The target is a DUF6291 domain-containing protein from Flavobacteriales.

Target sequence: MAEKIAFVLYKIWLKPVQELSVSDAGKLFKAVLQFANNEEPEIEEPFEALYLSITEQIVFEWSKYNPKTGKYHWNYKGGISAENHIIRNSTEIKIWRSKVFTRDKFTCQHCCNIGGELNAHHVKTFAEFPDLRFEVSNGLTLCKECHITEHKRIRNEE

Starting binder sequence: NPEDYIEIRVSEEEAERLAQLYMDGKFDEYKRELRKYANGQEIPEEMYMIFFIKIMAFLIKVNQ

Co-folded model of the target and the binder:
């Protein structure tokens, strides 16, 4: 029967969740829901590794669920690979961010201010384009204010 | 490997009911109902929120 949906939590997530403050847990909660709504959320270091791992698993679960028929084809790969995914994703995003900033010479691509509080923005969202998460060509360096403005622009065009 | 994860299986209707309990602030009821779907697996306190987040992400997806 394909009428049940499986929701999986890896036990390796437990310690990182326990180490989050209430405030950072709330930010993680909001970020995952924004991702599910096809938005690019603000991601901060304390919860970044969990965010990457949880959203990767959600994308995998979505790929196994057909929303038009309600069918769900279960085939999870659990265990040791989940731990490696947390570490690998944290390393990959930091490398990606560094490459994006270096390509852009640490300069906001919208206002041209150099340095300060910079963000690496995904031009195409992970929710719709999972294969582009770590692609440098999908990254754009934005200062904090331009990053906020770009999120508002994207939401208004949708 | 079942020892590496906790799994629940629910219908879309059951997922909606669980999500509504959480959104209504009925956390004791949410936890009690969620445990019924866990097949005797113990759910650490910190993971109830993560289950809710994943349930909500699913419900958002199916309503798009």
């Amino acid at each position: 029967m394909a009428e049940k949906i499986a929701f999986v939590l890896y036990k390796i997530w437990l310690k990182p969740v326990q180490e989050l403050s209430v405030s950072d847990a709330g930010k993680l909660f909001k970020a995952v829901l924004q991702f599910a709504n096809n938005e690019e959320p603000e991601i901060e270091e304390p919860f970044e590794a969990l965010y990457l791992s949880i959203t990767e698993q959600i994308v995998f679960e979505w790929s196994k669920y057909n929303p038009k028929t309600g069918k769900y084809h279960w085939n999870y790969k659990g265990g040791i690979s989940a731990e490696n995914h947390i570490i690998r994703n944290s390393t990959e995003i930091k490398i990606w961010r560094s490459k994006v900033f270096t390509r852009d010479k640490f300069t906001c691509q919208h206002c041209c201010n150099i340095g300060g509080e910079l963000n690496a923005h995904h031009v195409k969202t992970f929710a719709e384009f999972p294969d582009l998460r770590f692609e440098v060509s999908n990254g754009l360096t934005l200062c904090k204010e331009c990053h906020i403005t770009e999120h508002k622009r994207i939401r208004n065009e949708e | 490997n079942p020892e590496d994860y906790i799994e629940i299986r629910v219908s879309e209707e059951e997922a909606e009911r669980l999500a509504q309990l959480y959104m209504d602030g009925k956390f004791d009821e949410y936890k009690r109902e969620l445990r019924k779907y866990a097949n005797g697996q113990e759910i650490p306190e910190e993971m109830y929120m993560i289950f809710f987040i994943k349930i909500m992400a699913f419900l958002i997806k199916v309503n798009q």

All structures and binding outcomes here are computed predictions, with no experiments behind them.

## Design 1

Would Ile8Ala with Arg9Leu likely compromise the binder's hold on the target?

Prediction: Yes, severely, so the starting design remains the parent, the best binder so far. Both positions lie in the binder's first strand. Ile8 shares backbone hydrogen bonds with target Phe7 and rests against its ring, while Arg9 touches target Ala6 and Trp74. The variant has no reliable pose. Alanine may leave a gap beside Phe7, but either mutation could be responsible.

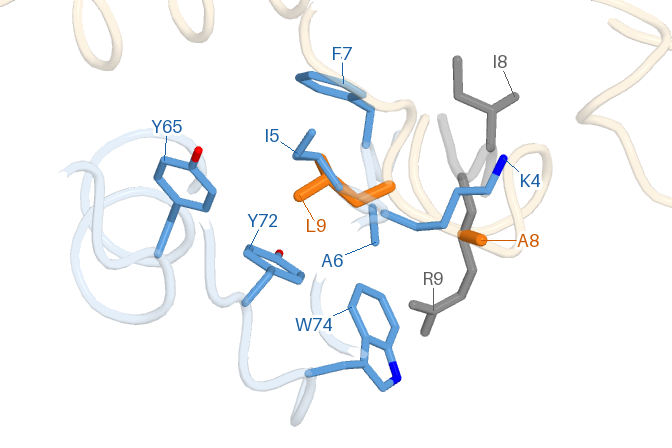
Ile8Ala and Arg9Leu are overlaid on the parent's pose near target Ala6, Phe7 and Trp74, with old side chains gray, new ones orange and target residues blue. Throughout, dashed lines are the polar contacts of just the one model drawn; the text follows the consensus of the predictions, so the two can differ.

## Design 2

With Val10Ala and Lys54Gln, does the binder become less sticky toward the target?

Prediction: No, it becomes stickier, and this design is the new parent. In the strand, Ala10 keeps valine's backbone bond to target Ile5 but no longer reaches Phe7. In the binder's third helix, Gln54 gives up lysine's salt bridge to target Glu61, keeps the hydrogen bond to Val8's backbone and the contact with Ile58, and adds Phe7. A neutral amide may suit these greasy surroundings better than a charge, though neither mutation is tested alone.

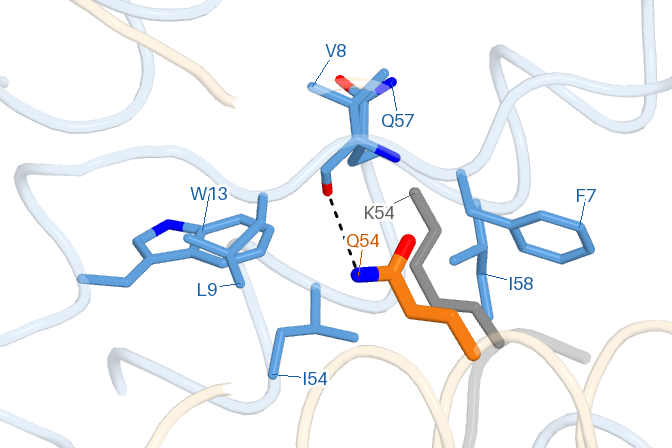
Lys54Gln is shown among target Phe7, Val8 and Ile58.

## Design 3

How does predicted affinity change with Phe58Glu and Gln64Ala?

Prediction: It falls sharply, and the parent stays. Binder Phe58, in the third helix, nestles against target Ile5, Phe7 and Tyr65. Gln64, at the binder's tail, hydrogen-bonds to target Asn38 and the backbone of Ala36. No dependable pose emerges, plausibly because glutamate brings charge into a hydrophobic patch while alanine removes a polar side chain.

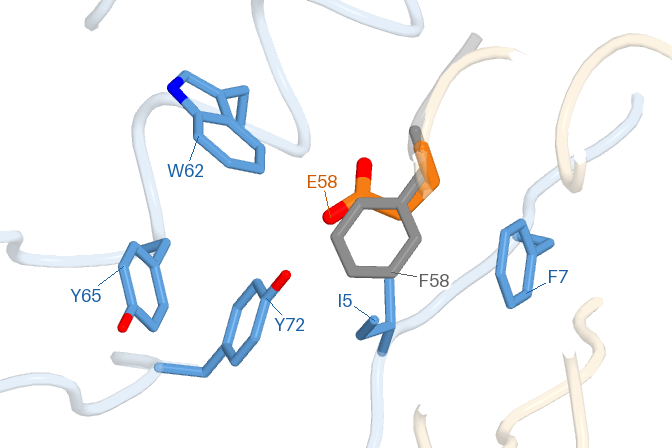
Phe58Glu is shown beside target Ile5, Phe7 and Tyr65.

## Design 4

Does the Glu3Asp and Asp4Tyr variant bind more tightly than the parent?

Prediction: No, about as tightly, and neither mutation is kept. In the binder's opening loop, the backbones of Glu3 and Asp4 bond to target Lys11. Asp3 now pairs with the Lys11 backbone and touches target Tyr10, while Tyr4 lies against Val8 and Tyr10. The loop seems able to rearrange, trading contacts without a net gain.

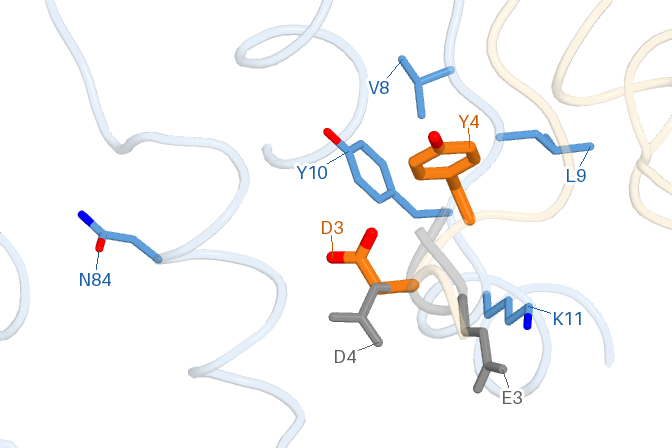
Glu3Asp and Asp4Tyr are shown near target Val8, Tyr10 and Lys11.

## Design 5

Are Ile55Gln and Phe58Tyr likely to loosen the binder's grip?

Prediction: Yes, greatly, so both are dropped. In the third helix, Gln55 touches target Phe7 as isoleucine does. Tyr58 keeps target Ile5 and Phe7 but exchanges Tyr65 for Trp62. These modest shifts hardly explain the loss, although placing polar groups against Phe7 may be costly.

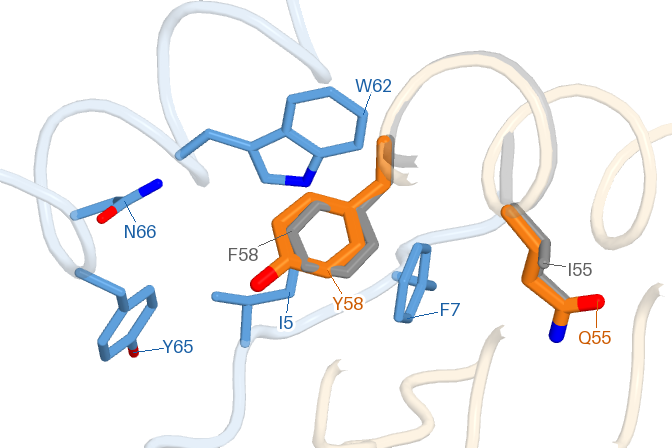
Ile55Gln and Phe58Tyr are shown around target Phe7, Trp62 and Tyr65.

## Design 6

Do Ile6Val and Ser11Thr make the binder less sticky?

Prediction: No, it is about equally sticky, and the parent is unchanged. Val6 preserves the strand's backbone pairing with target Leu9 but loses isoleucine's contact with Lys11. In the following loop, Ser11 only grazes the target, whereas Thr11 leans on target Ala2 and Lys4. Binder Glu14 loses its salt bridge to that lysine, so gains and losses may cancel.

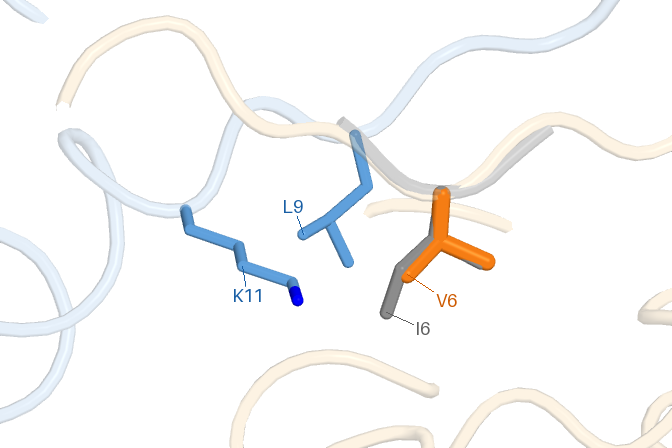
Ile6Val is shown with target Leu9 and Lys11.

## Design 7

What happens to predicted affinity with Phe58Ile and Gln64His?

Prediction: It drops steeply, and the design is set aside. The binder's new helix isoleucine still meets target Ile5 and Phe7, but touches target Ile58 instead of Tyr65. At the tail, His64 bonds to target Asn37 in place of Ala36 and Asn38. Hydrophobicity alone may not replace phenylalanine's flat ring, though the tail mutation could also contribute.

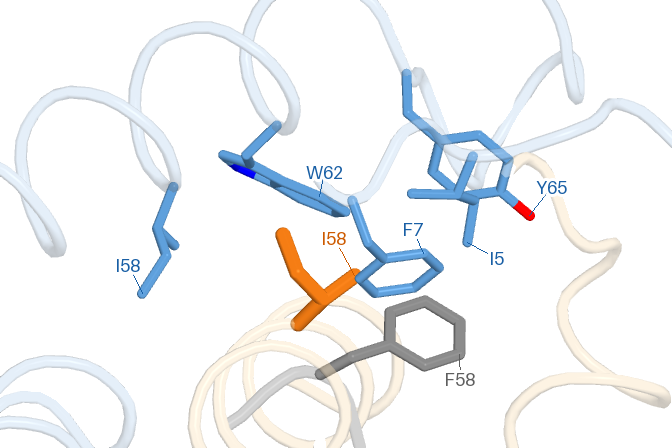
Phe58Ile is shown among target Ile5, Phe7, Ile58 and Tyr65.

## Design 8

With Tyr5Arg and Ile6Phe, is binding tighter than the parent's?

Prediction: No, it is much the same, so the parent stands. Arg5 lies across target Val8 and Tyr10 just as tyrosine does. Phe6 retains the backbone bond to target Leu9 and the contact with Lys11. This end of the binder's strand appears to depend more on backbone pairing than on particular side chains.

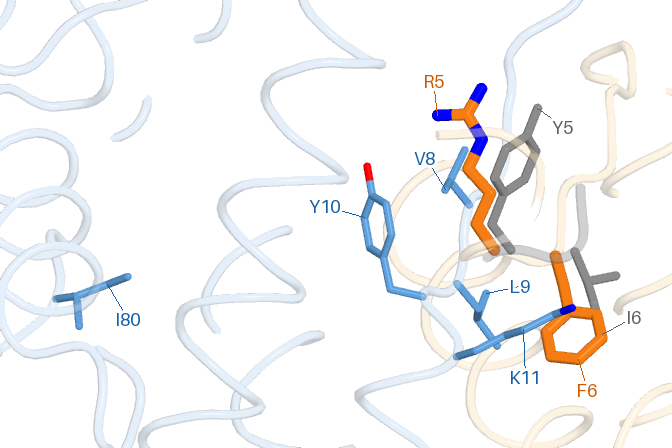
Tyr5Arg and Ile6Phe are shown along target Val8, Leu9, Tyr10 and Lys11.

## Design 9

Would Glu3Gly with Ile8Pro likely weaken the hold on the target?

Prediction: Yes, drastically, and neither is carried forward. The parent's loop residue Glu3 bonds through its backbone to target Lys11, and Ile8 pairs with and presses against target Phe7. The variant finds no convincing placement. Proline lacks a backbone NH and probably disrupts strand pairing. Like the earlier alanine, it also removes isoleucine's bulk. Glycine may further loosen the loop.

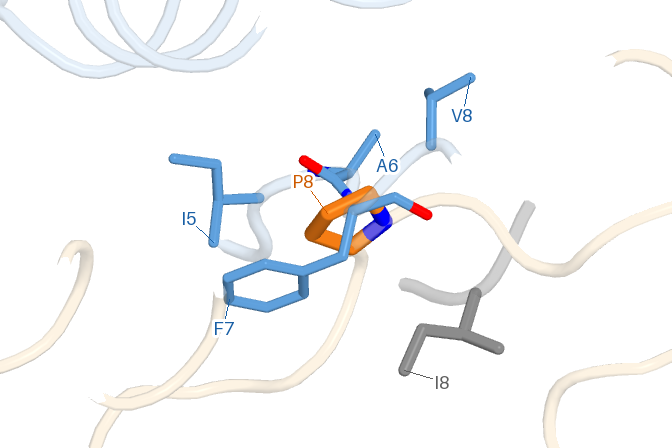
Ile8Pro is overlaid on the parent's pose beside target Ala6, Phe7 and Val8.

## Design 10

Is the binder less sticky with Tyr5Lys and Ala10Asp?

Prediction: Yes, far less, and the parent is retained. In the strand, Tyr5 covers target Val8 and Tyr10, and Ala10 pairs with the backbone of target Ile5. The variant cannot be placed with confidence. Since position 5 accepts arginine, Asp10 is the likelier cause: aspartate favors strands poorly and would bring charge close to target Phe7.

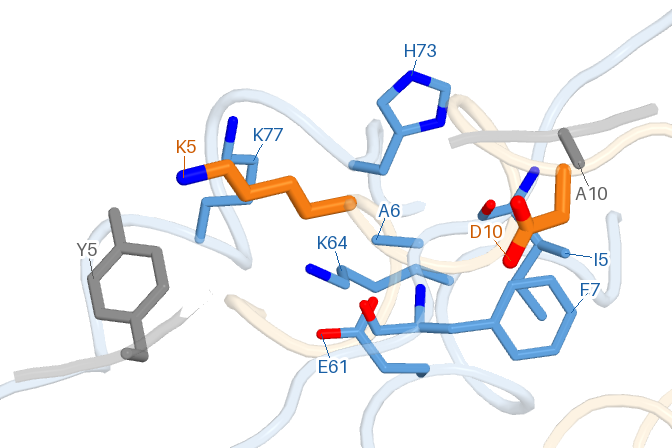
Tyr5Lys and Ala10Asp are overlaid on the parent's pose, with target Ile5, Ala6 and Phe7 among the residues drawn.

## Design 11

What change in predicted affinity follows Asp4Asn and Arg9Ala?

Prediction: It falls a long way, so both mutations are discarded. The parent's Asp4 pairs with the backbone of target Lys11, and Arg9 rests on target Ala6. No trustworthy pose remains. Position 4 tolerates tyrosine, and Arg9 is also replaced in Design 1, so suspicion falls on losing the arginine. Its modest contact does not explain why.

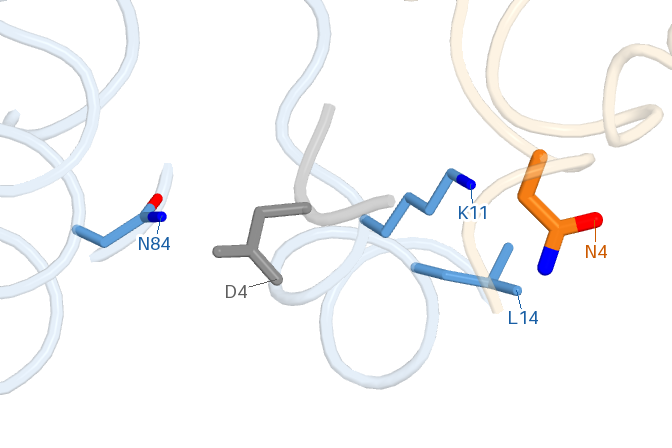
Asp4Asn is overlaid on the parent's pose near target Lys11, Leu14 and Asn84.

## Design 12

Does the variant carrying Phe58His and Lys61Asp bind more tightly than the parent?

Prediction: No, much less tightly, and it goes no further. In the third helix, His58 keeps phenylalanine's contacts with target Ile5, Phe7 and Tyr65. Asp61 touches target Trp62 as lysine does and adds a hydrogen bond to it. The contacts alone do not account for the decline. A polar ring and a short acid may pay heavily for shedding water on this aromatic surface.

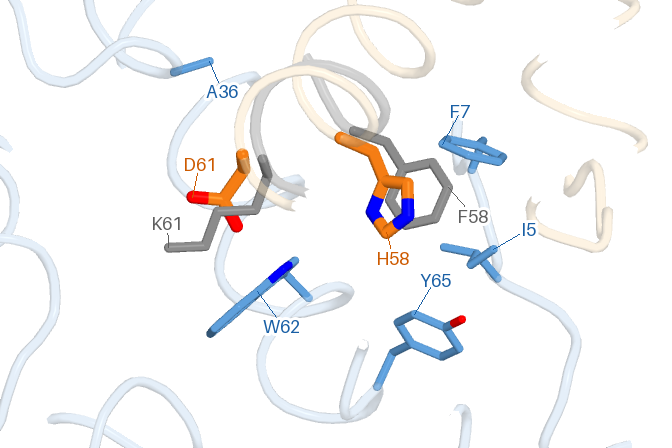
Phe58His and Lys61Asp are shown near target Phe7, Trp62 and Tyr65.

## Design 13

Are Ile50Thr and Ile60Met likely to compromise the binder's hold?

Prediction: Yes, badly, leaving the parent in place. Both sit in the third helix. Ile50 fits against target Trp13, Val17 and Ile54, whereas Thr50 keeps Trp13, picks up Leu9 and loses the others. Met60 retains target Leu33 and Asn37 but loses Ala36. A hydroxyl in the oily pocket around position 50 is a plausible cost, as is looser packing at 60.

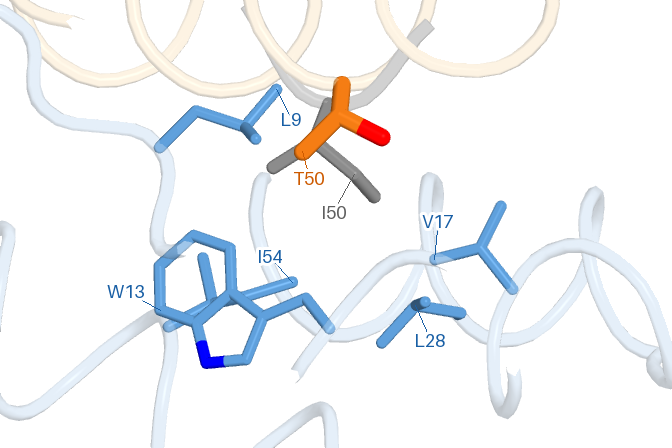
Ile50Thr is shown among target Leu9, Trp13, Val17 and Ile54.

## Design 14

With Ile50Val and Phe51Leu, does the binder lose stickiness?

Prediction: No, it stays about as sticky, and the parent continues. Val50 loses target Ile54 but keeps Trp13 and Val17 and gains Leu9. Its helix neighbor Leu51 touches target Phe7 and Leu9 as phenylalanine does. Valine is close to threonine in shape, which suggests that staying nonpolar matters more at position 50 than exact size.

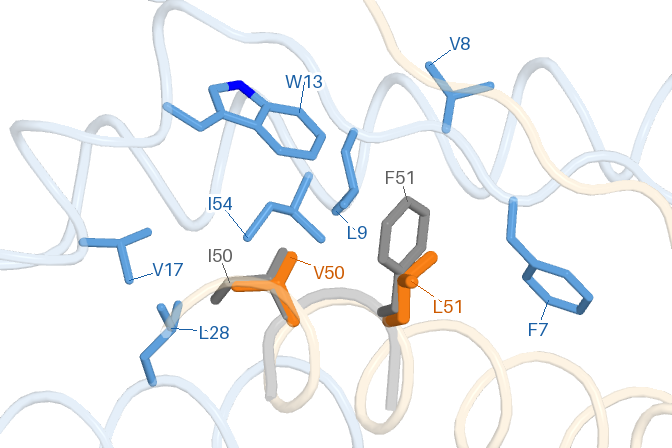
Ile50Val and Phe51Leu are shown against target Phe7, Leu9, Trp13 and Val17.

## Design 15

How does predicted affinity respond to Ile53Met and Lys61Met?

Prediction: It rises, and this design becomes the parent. In the third helix, Met53 keeps target Phe29 and trades Val32 for Leu28. Where Lys61 touches only target Trp62, Met61 also reaches target Ala36, Ile58 and Trp74. Binder Phe58 and Val62 gain contact with Trp62 too, although binder Gln64 loses its bond to Ala36. A flexible, uncharged chain probably fills this hydrophobic site better than lysine or aspartate, but Met53 may share the credit.

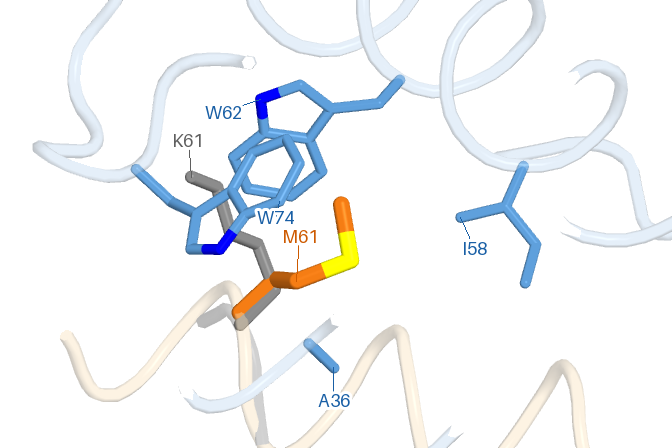
Lys61Met is shown among target Ala36, Ile58, Trp62 and Trp74.

## Design 16

Do Arg9Ile and Phe51Tyr give tighter binding than the parent's?

Prediction: No, far weaker binding, and neither is adopted. The parent's strand residue Arg9 touches target Ala6, and its helix residue Phe51 sits on target Phe7 and Leu9. The variant yields no credible pose. Arg9 is again replaced, and tyrosine adds a hydroxyl where nonpolar phenylalanine and leucine both fit, so either mutation could be at fault.

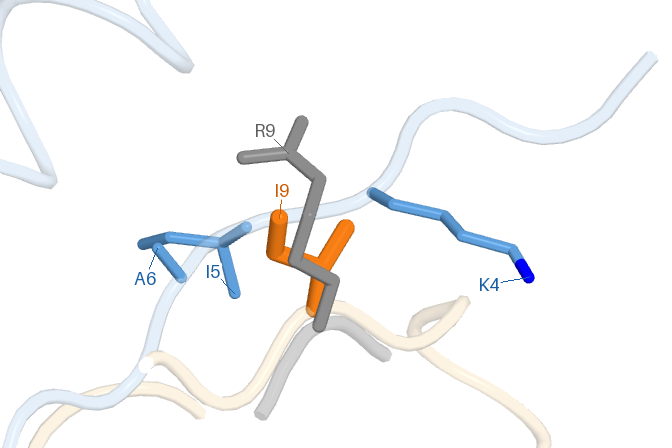
Arg9Ile is overlaid on the parent's pose near target Lys4, Ile5 and Ala6.

## What does this target want from a binder?

The best design overall is Design 15, which carries Val10Ala, Ile53Met, Lys54Gln and Lys61Met. It has a confidently modelled interface and is predicted to bind far better than the starting design.

Final binder sequence: NPEDYIEIRASEEEAERLAQLYMDGKFDEYKRELRKYANGQEIPEEMYMIFFMQIMAFLIMVNQ

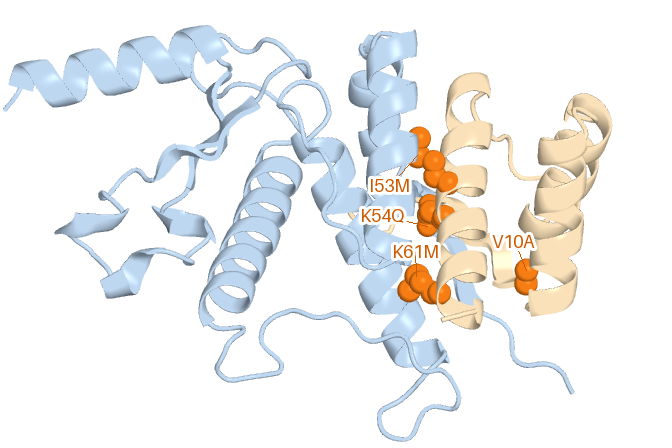
The final complex shows the target in pale blue and the binder in pale orange, with side chains that differ from the start as orange spheres.

The predictions favor a binder strand that pairs with the target's backbone from Ile5 to Lys11, together with a helix that covers the adjoining hydrophobic surface. On the strand, they favor Ile8 against target Phe7, Arg9 beside target Ala6 and a small, neutral residue at 10. Binder positions 3 to 6 accept a variety of side chains.

On the binder's helix, they favor nonpolar residues at 50 and 51, keeping Ile55 and Ile60, and above all Phe58 among target Ile5, Phe7, Trp62 and Tyr65. Neutral Gln54 appears to suit the target's Val8 backbone, while Met53 lies against target Leu28 and Phe29, and Met61 fills the space by target Trp62 and Trp74.

Because the mutations come in pairs, individual effects remain inferences. Still, the predictions argue against replacing binder Ile8, Arg9 or Phe58, and against putting hydroxyls or acids into the hydrophobic contacts, even where a new hydrogen bond forms.